# Side-chain swaps in a minibinder against an exonuclease domain-containing protein

The binder covers a mixed surface on its target, an exonuclease domain-containing protein. Acidic side chains lie beside hydrophobic patches, bordered by loops that offer lysines and exposed backbone.

Target sequence, possibly a single domain of the protein: MAKEIVIFDVETNGMKGSSVLSISAIKLRIDDNLETWEKLGEYNRFYFRNPGEEINYGAVNVNGLTDEVIREKRSAKVYPKHFLEDIRSFEEFCSGVEHFVAHNIKFDESFIPFKLVKKFDTMIENVDIVRVSWNSKTNSYKWPKLIECANYYKVPFDDANFHESLYDVYITGRILYRMSRYHKTKGRLKKFLT

Starting minibinder, 90 residues: MFKNFSKEQIKLVKKYEKKASKNSDPLEFLKLLAQIVSSSLYLQYKYGMDIDEIIKEIKEAFKNSKIYKENKKEVEEFLKELKEIDEKEQ

Structure prediction before any mutation:
């Protein structure tokens, strides 16, 4: 039986408790044998910091989401300025979906005020596959960044678009597709979808 | 101010709070130190950056900050000790 999944990314002004600055997602339908992947929709919205919230300069330096950039990204659509006023929009996009994917999903889901029923983390599921570097203090491999996974699975990417939320969602989706074709990871995706 | 900070990170911020340059507002220096730790936590937990990458990003992110420039020596020492804490907690 084919499953609908949502792959998503959240960019924020900091750790849990800070504002969501962007949320992006694609919805896919994937058949039982993992052969047919159909895009059903996409979601891409940008939000301002809550009033009185100071800029997290480290976050903005990396994600590029200054107030000016956010204003530009919002110019084509009318929707609430802050994520918490717009939660129903994203919830409706996710309606009926039980399967959620993100890179480092534990971080991103902490900003989502509704339950994600089933979760697949392209970061965690690739620690022992990508094997970035060994950390002798923890006796484990370092958690792979999205770009390190993309390089491992030979997913092309443009550095100029990296850390733009929707672009990162598509990169995550391509990594997931490559994982579905790879003998070391195909079983993990089958287990997630059944 | 100290949300999500470890005990060692809070102790370090408080240690350096006393070292504000005489020409700097001590409260603004305390805020800078807290902003550095908050940014560092975000870069680590969202993006998986190691401490060397984080320090590079912090220096770039705050390069135009008046308080950073006024206290550059103390901030660089702070970053070195922040790195030491990170290495112990890894």
């Amino acid at each position: 039986m084919a499953k609908e999944i949502v792959i998503f990314d959240v960019e924020t002004n900091g750790m849990k408790g800070s504002s969501v600055l962007s949320i992006s997602a694609i919805k896919l339908r994937i058949d039982d044998n993992l052969e047919t992947w159909e895009k059903l929709g996409e979601y891409n919205r940008f939000y301002f910091r809550n009033p009185g919230e100071e800029i997290n300069y480290g976050a903005v330096n990396v994600n590029g989401l200054t107030d000016e950039v956010i204003r530009e990204k919002r110019s084509a659509k009318v929707y609430p300025k802050h994520f918490l006023e717009d939660i129903r929009s994203f919830e409706e996009f996710c309606s009926g979906v039980e399967h959620f994917v993100a890179h480092n999903i534990k971080f991103d889901e902490s900003f989502i005020p509704f339950k994600l029923v089933k979760k697949f983390d392209t970061m965690i599921e690739n620690v022992d596959i990508v094997r970035v570097s060994w950390n002798s203090k923890t006796n484990s491999y370092k958690w792979p960044k999205l770009i390190e996974c993309a390089n491992y699975y030979k997913v092309p990417f443009d550095d100029a678009n990296f850390h733009e939320s929707l672009y990162d969602v598509y990169i995550t989706g391509r990594i997931l597709y490559r994982m579905s074709r790879y003998h070391k990871t195909k079983g993990r995706l089958k287990k997630f979808l059944t | 101010m100290f949300k999500n900070f470890s005990k060692e990170q809070i102790k370090l911020v408080k240690k350096y709070e006393k070292k504000a340059s005489k020409n700097s507002d001590p409260l603004e220096f305390l805020k800078l130190l807290a902003q550095i730790v908050s940014s560092s936590l975000y870069l680590q937990y969202k993006y998986g950056m190691d401490i060397d990458e984080i320090i590079k990003e912090i220096k770039e992110a705050f390069k135009n900050s008046k308080i950073y420039k006024e206290n550059k020596k103390e901030v660089e020492e702070f970053l070195k000790e922040l790195k030491e804490i990170d290495e112990k907690e890894q």

Every structure and outcome here comes from computation, not from measurement. Each mutant is built on and compared with the reference, meaning the best design so far.

## N4L, Y42N and D50W

With N4L, Y42N and D50W, the binder likely ranks far below the starting design, which stays the reference. Before the swaps, Y42 on binder helix 2 lies against target T12, G14, A59 and F107 and hydrogen-bonds to the T12 backbone. In the binder's loops, D50 pairs with target K142, and N4 grazes target M15 and K16.

The mutant cannot be placed reliably on the target. Losing the hydrophobic ring at position 42 is a plausible cause, but the swaps cannot be separated.

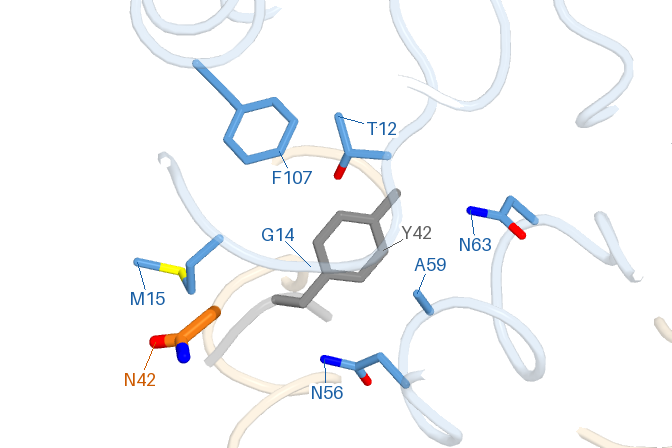
Y42N near target T12, G14, A59 and F107, with the old side chain gray, the new one orange and target residues blue. Only one of the repeated predictions is pictured each time, with dashes for its possible hydrogen bonds; the text counts only contacts that most of the models share.

## G48N

Should the binder carry G48N, its affinity for the target is predicted to rise. The loop glycine only brushes target K142 and K145, whereas asparagine rests against target W143 and hydrogen-bonds to its backbone. Binder Y45 also gains contact with target F107. The small amide probably helps by anchoring a loop that had little grip. This mutant becomes the reference.

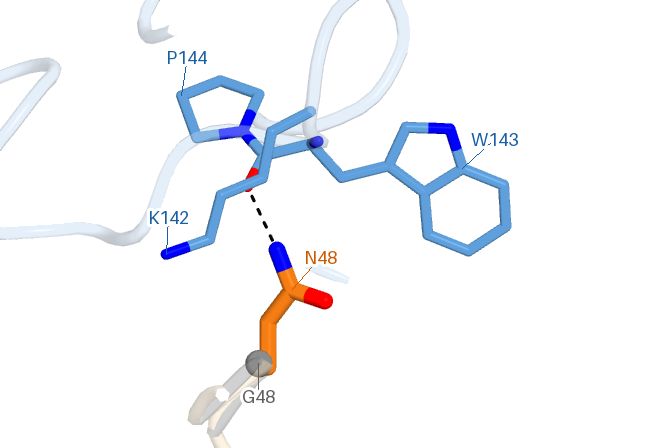
G48N beside target K142, W143 and P144.

## E53L

The E53L mutant's predicted affinity drops sharply. E53 on binder helix 3 forms a salt bridge with target K145, while leucine finds no lasting partner. Binder D50 takes up K145 and binder Q35 bonds to the target I55 backbone, but binder Y45 loses target F107 and binder K46 loses its bond to target N104. The charge pair from position 53 appears hard to replace, and E53 stays.

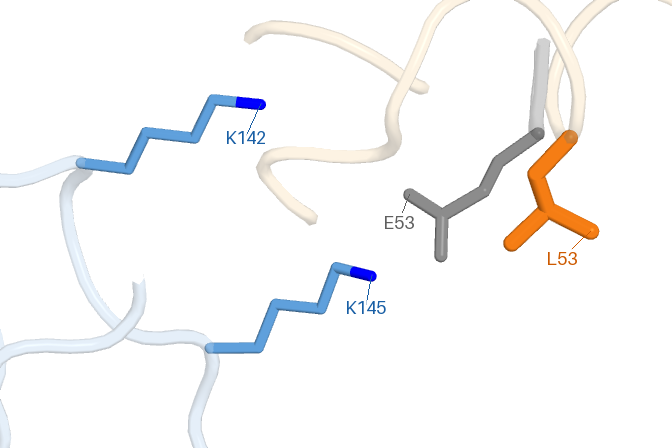
E53L near target K142 and K145.

## N48D

With N48D, the binder likely ranks far below the reference. Aspartate still touches target W143 but loses the backbone hydrogen bond, and binder E87 loses its bond to target K137. Unlike asparagine, aspartate has no side-chain donor. Glycine lacks one too, so the size of the drop may also reflect the cost of holding a charge against this loop. N48 is kept.

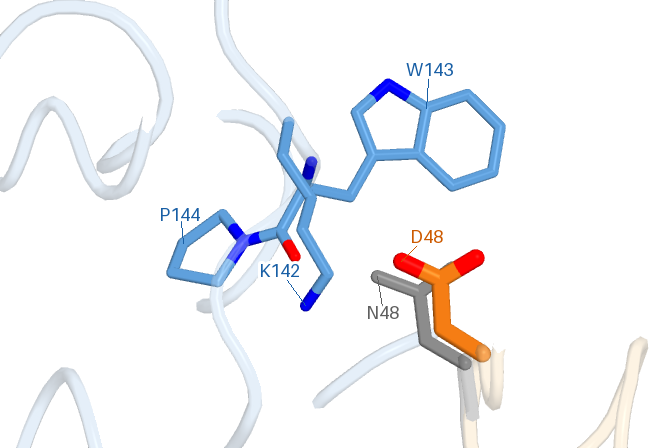
N48D beside target K142, W143 and P144.

## M49I

Should the binder carry M49I, its affinity is expected to fall steeply. The loop methionine leans on target V62, while isoleucine leaves it and merely skims target K145. A long, flexible chain seems to fit where a shorter, β-branched one does not. M49 stays.

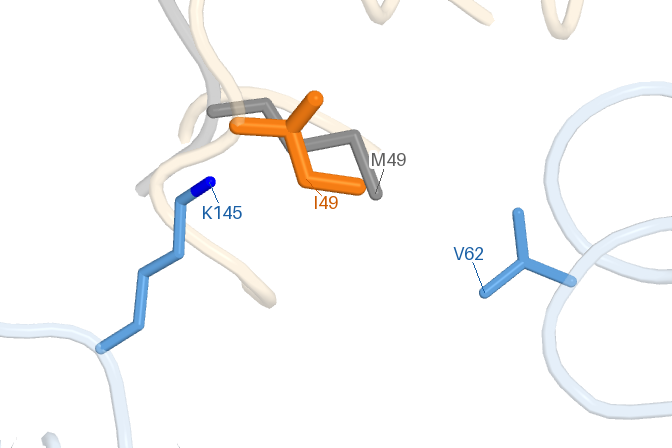
M49I with target V62 and K145.

## S39R, Y42R and K46E

The S39R, Y42R and K46E mutant's modelled affinity decreases greatly. On binder helix 2, R39 trades serine's hydrogen bonds to target N56 and G58 for a bond to target N61. Binder R42 gives up target G14 and A59 and scarcely reaches F107. Binder E46 loses lysine's salt bridges to target D9 and D108.

The binder shifts, gaining contacts with target M123, N135 and W143 and shedding others at M15, V62 and N104. The helix probably no longer matches its site, though no single swap can be blamed. The reference stands.

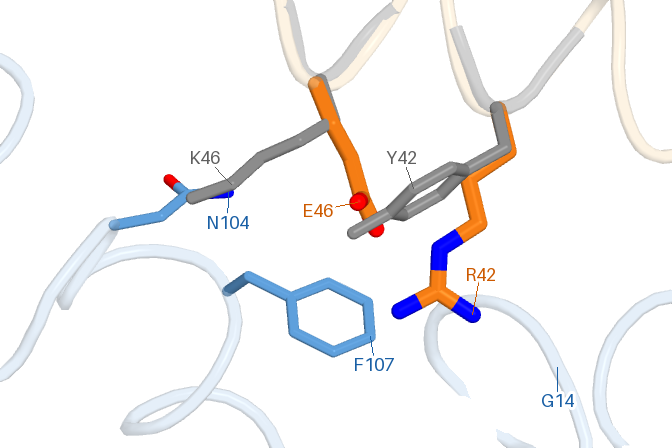
K46E and Y42R near target G14, N104 and F107, with the old binder laid onto the new pose.

## S38K, N48G and I51L

With S38K, N48G and I51L, the binder likely ranks alongside the reference. K38 on binder helix 2 gains a salt bridge to target E54 and bonds through its backbone to target N56. Binder G48 surrenders target W143, and binder Y45 slips off target F107. Position 51 on binder helix 3 has no stable contact either way. Gains and losses may cancel, and none of the swaps is kept.

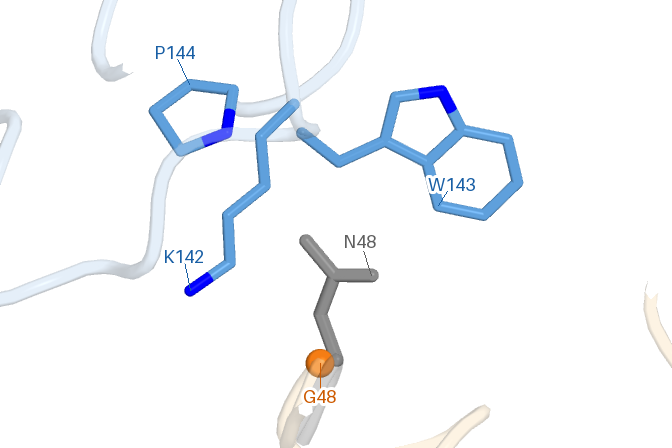
N48G beside target K142, W143 and P144.

## Q35N

Should the binder carry Q35N, its affinity is predicted to rise. On binder helix 2, glutamine hydrogen-bonds to target E54 and lies against target Y57. Asparagine, a methylene shorter, bonds instead to the backbone of target I55 and Y57. Backbone groups usually move less than a surface glutamate, which may make them better partners. This mutant becomes the reference.

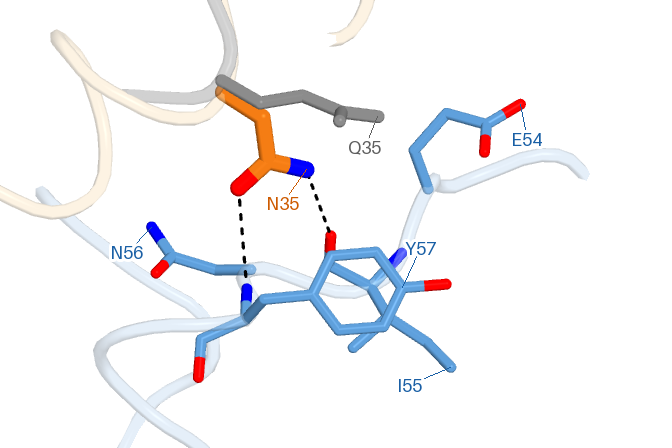
Q35N beside target E54, I55, N56 and Y57.

## N35Q, Y45K and E70K

The N35Q, Y45K and E70K mutant's computed affinity decreases. Binder Q35 returns to target E54 and abandons the backbone bonds. K45 on binder helix 2 preserves tyrosine's contacts with target M15, F107 and N104, and position 70 on binder helix 4 stays out of the interface. Undoing Q35N could explain the decline, though the lysines may contribute. The reference is unchanged.

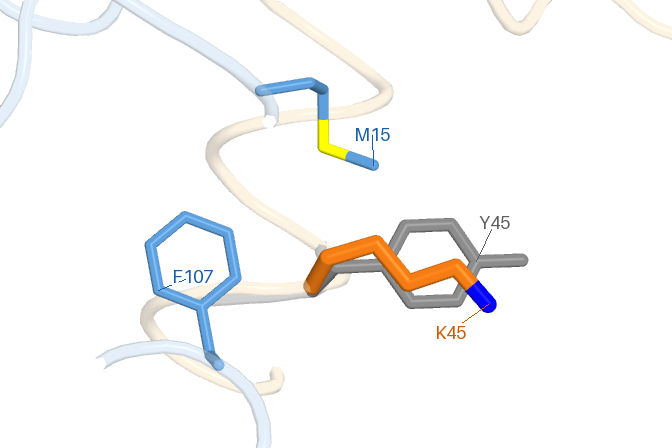
Y45K with target M15 and F107.

## S38K, N48G and I54V

With S38K, N48G and I54V, the binder likely ranks level with the reference. Here binder K38 only grazes target N56, binder G48 again loses target W143, and position 54 on binder helix 3 has no steady partner. Elsewhere, binder Y42 bonds to the target T12 backbone and binder Y47 settles against target E11, perhaps compensating. These swaps are not carried forward.

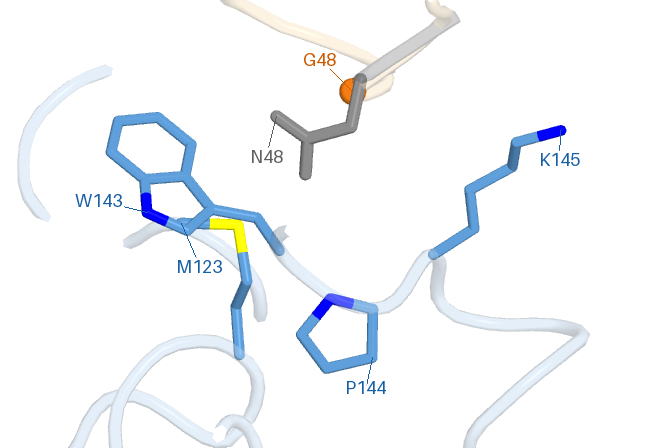
N48G with target M123, W143, P144 and K145.

## S39M, E57Y and Y68F

Should the binder carry S39M, E57Y and Y68F, its affinity is expected to fall. Binder M39 covers target G58, N61 and V62 but forfeits serine's hydrogen bonds. On binder helix 3, E57Y removes a bond to target N61, while position 68 on helix 4 has no lasting contact.

Binder Y42 gains contacts with target T12, V62 and N63, but binder N35 loses its bonds to the target backbone and binder L41 leaves target M15. Extra bulk at position 39 may unseat these neighbours. The reference holds.

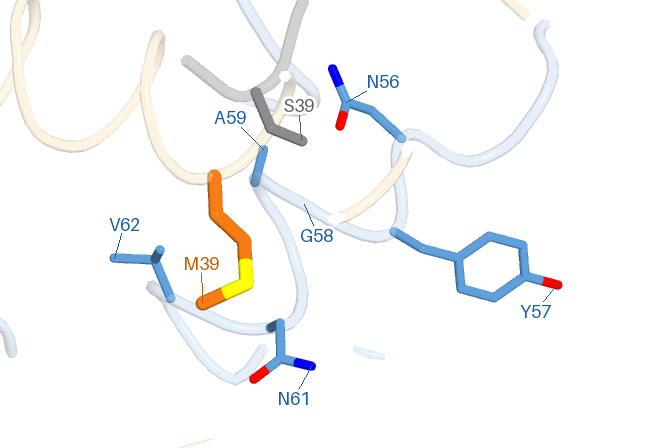
S39M among target N56, G58, N61 and V62.

## S38Q, Y42I and E57K

The S38Q, Y42I and E57K mutant's predicted affinity increases. Binder Q38 bonds through its backbone to target N56, which serine only brushed. Binder I42 keeps the packing against target G14, A59 and F107 but drops tyrosine's contacts with target E11 and T12. Binder K57 loses the bond to target N61, and binder L43 and Y45 lose target V62 and F107, respectively.

These contacts do not readily explain the gain, although they suggest that position 42 can work without an aromatic ring. All three swaps enter the reference.

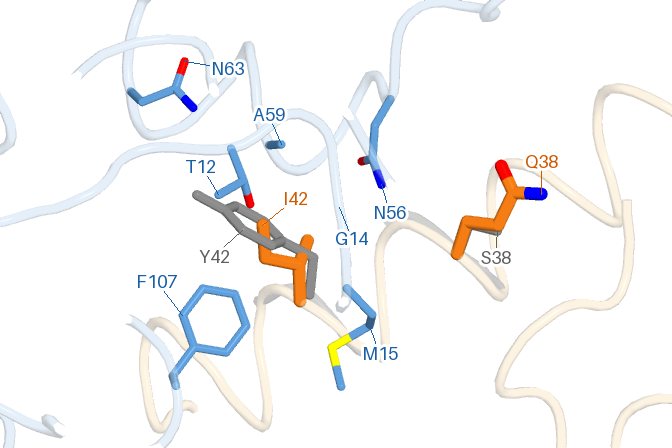
Y42I and S38Q near target G14, N56, A59 and F107.

## K46E

With K46E, the binder likely ranks below the reference. Binder K46 forms salt bridges with target D9 and D108, bonds to the target V10 backbone, and reaches target N104 through its own backbone. Glutamate retains only the packing against target F107 and brings negative charge close to target D9, E11 and D108. Because this swap stands alone, it points to a preference for positive charge here. K46 stays.

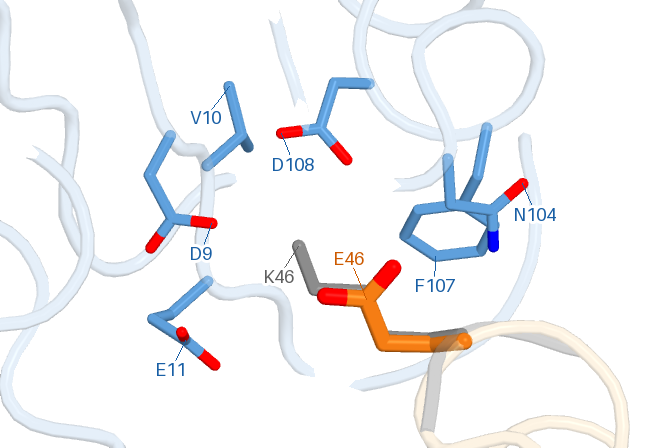
K46E among target D9, E11, F107 and D108.

## E87Y

Should the binder carry E87Y, its affinity is predicted to hold steady. On binder helix 4, glutamate hardly meets target K137, while tyrosine hydrogen-bonds to it through the binder backbone. That bond needs no particular side chain and seems to add little. E87 is retained.

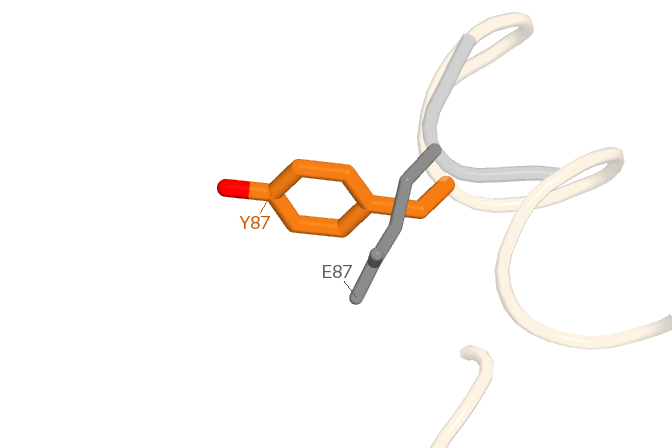
E87Y, with no target residue close enough to be drawn.

## L41I, K46Y and E60M

The L41I, K46Y and E60M mutant's computed affinity falls sharply. In the reference, L41 on binder helix 2 rests on target M15, binder K46 engages the acidic cluster, and E60 on binder helix 3 bonds to target N61. The mutant has no dependable bound structure. Losing the lysine's charge is a reasonable suspect, but the other swaps may share the blame. None is kept.

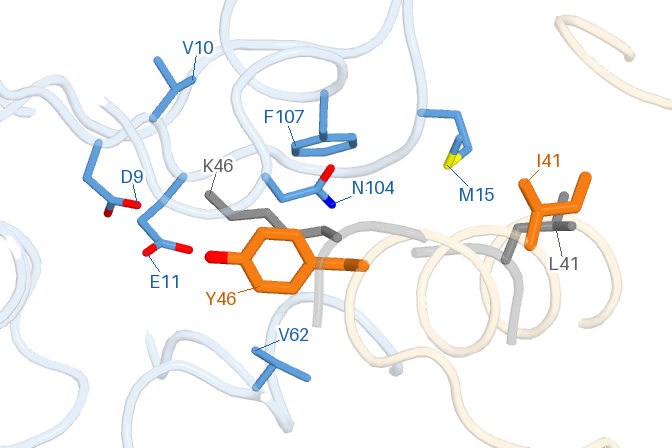
K46Y and L41I near target D9, E11, M15 and F107.

## The design carrying Q35N, S38Q, Y42I, G48N and E57K

The best design overall combines these five swaps. It is predicted to bind far better than the start, and its interface is modelled with confidence.

Final sequence: MFKNFSKEQIKLVKKYEKKASKNSDPLEFLKLLANIVQSSLILQYKYNMDIDEIIKKIKEAFKNSKIYKENKKEVEEFLKELKEIDEKEQ

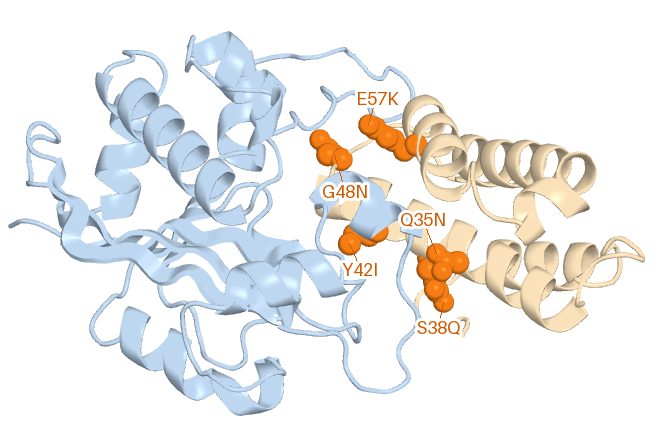
The whole final complex, with the target pale blue, the binder pale orange and side chains that differ from the start as orange spheres.

## What the target wants from a binder

The predictions favor an interface carried by binder helix 2. Position 46 suits a lysine facing target D9 and D108. Position 42 suits a hydrophobic side chain over target G14, A59 and F107, with isoleucine tested only alongside Q38 and K57. Small polar residues, N35 and S39, bond to the target stretch from I55 to G58. Around them, binder L41 and Y45 cover target M15, and binder Y47 meets target E11, V62 and H163.

Beyond that helix, the predictions favor methionine at binder position 49 and glutamate at 53, the latter paired with target K145. A neutral amide at binder position 48 suits target W143, although glycine is tolerated in combinations that include S38K.

The clearest things to avoid in the binder are negative charge at 46 or 48, isoleucine at 49, loss of the acid at 53 and a longer amide at 35. Bulky residues at 39 and strongly polar ones at 42 also look unfavorable, but that evidence comes only from combined swaps.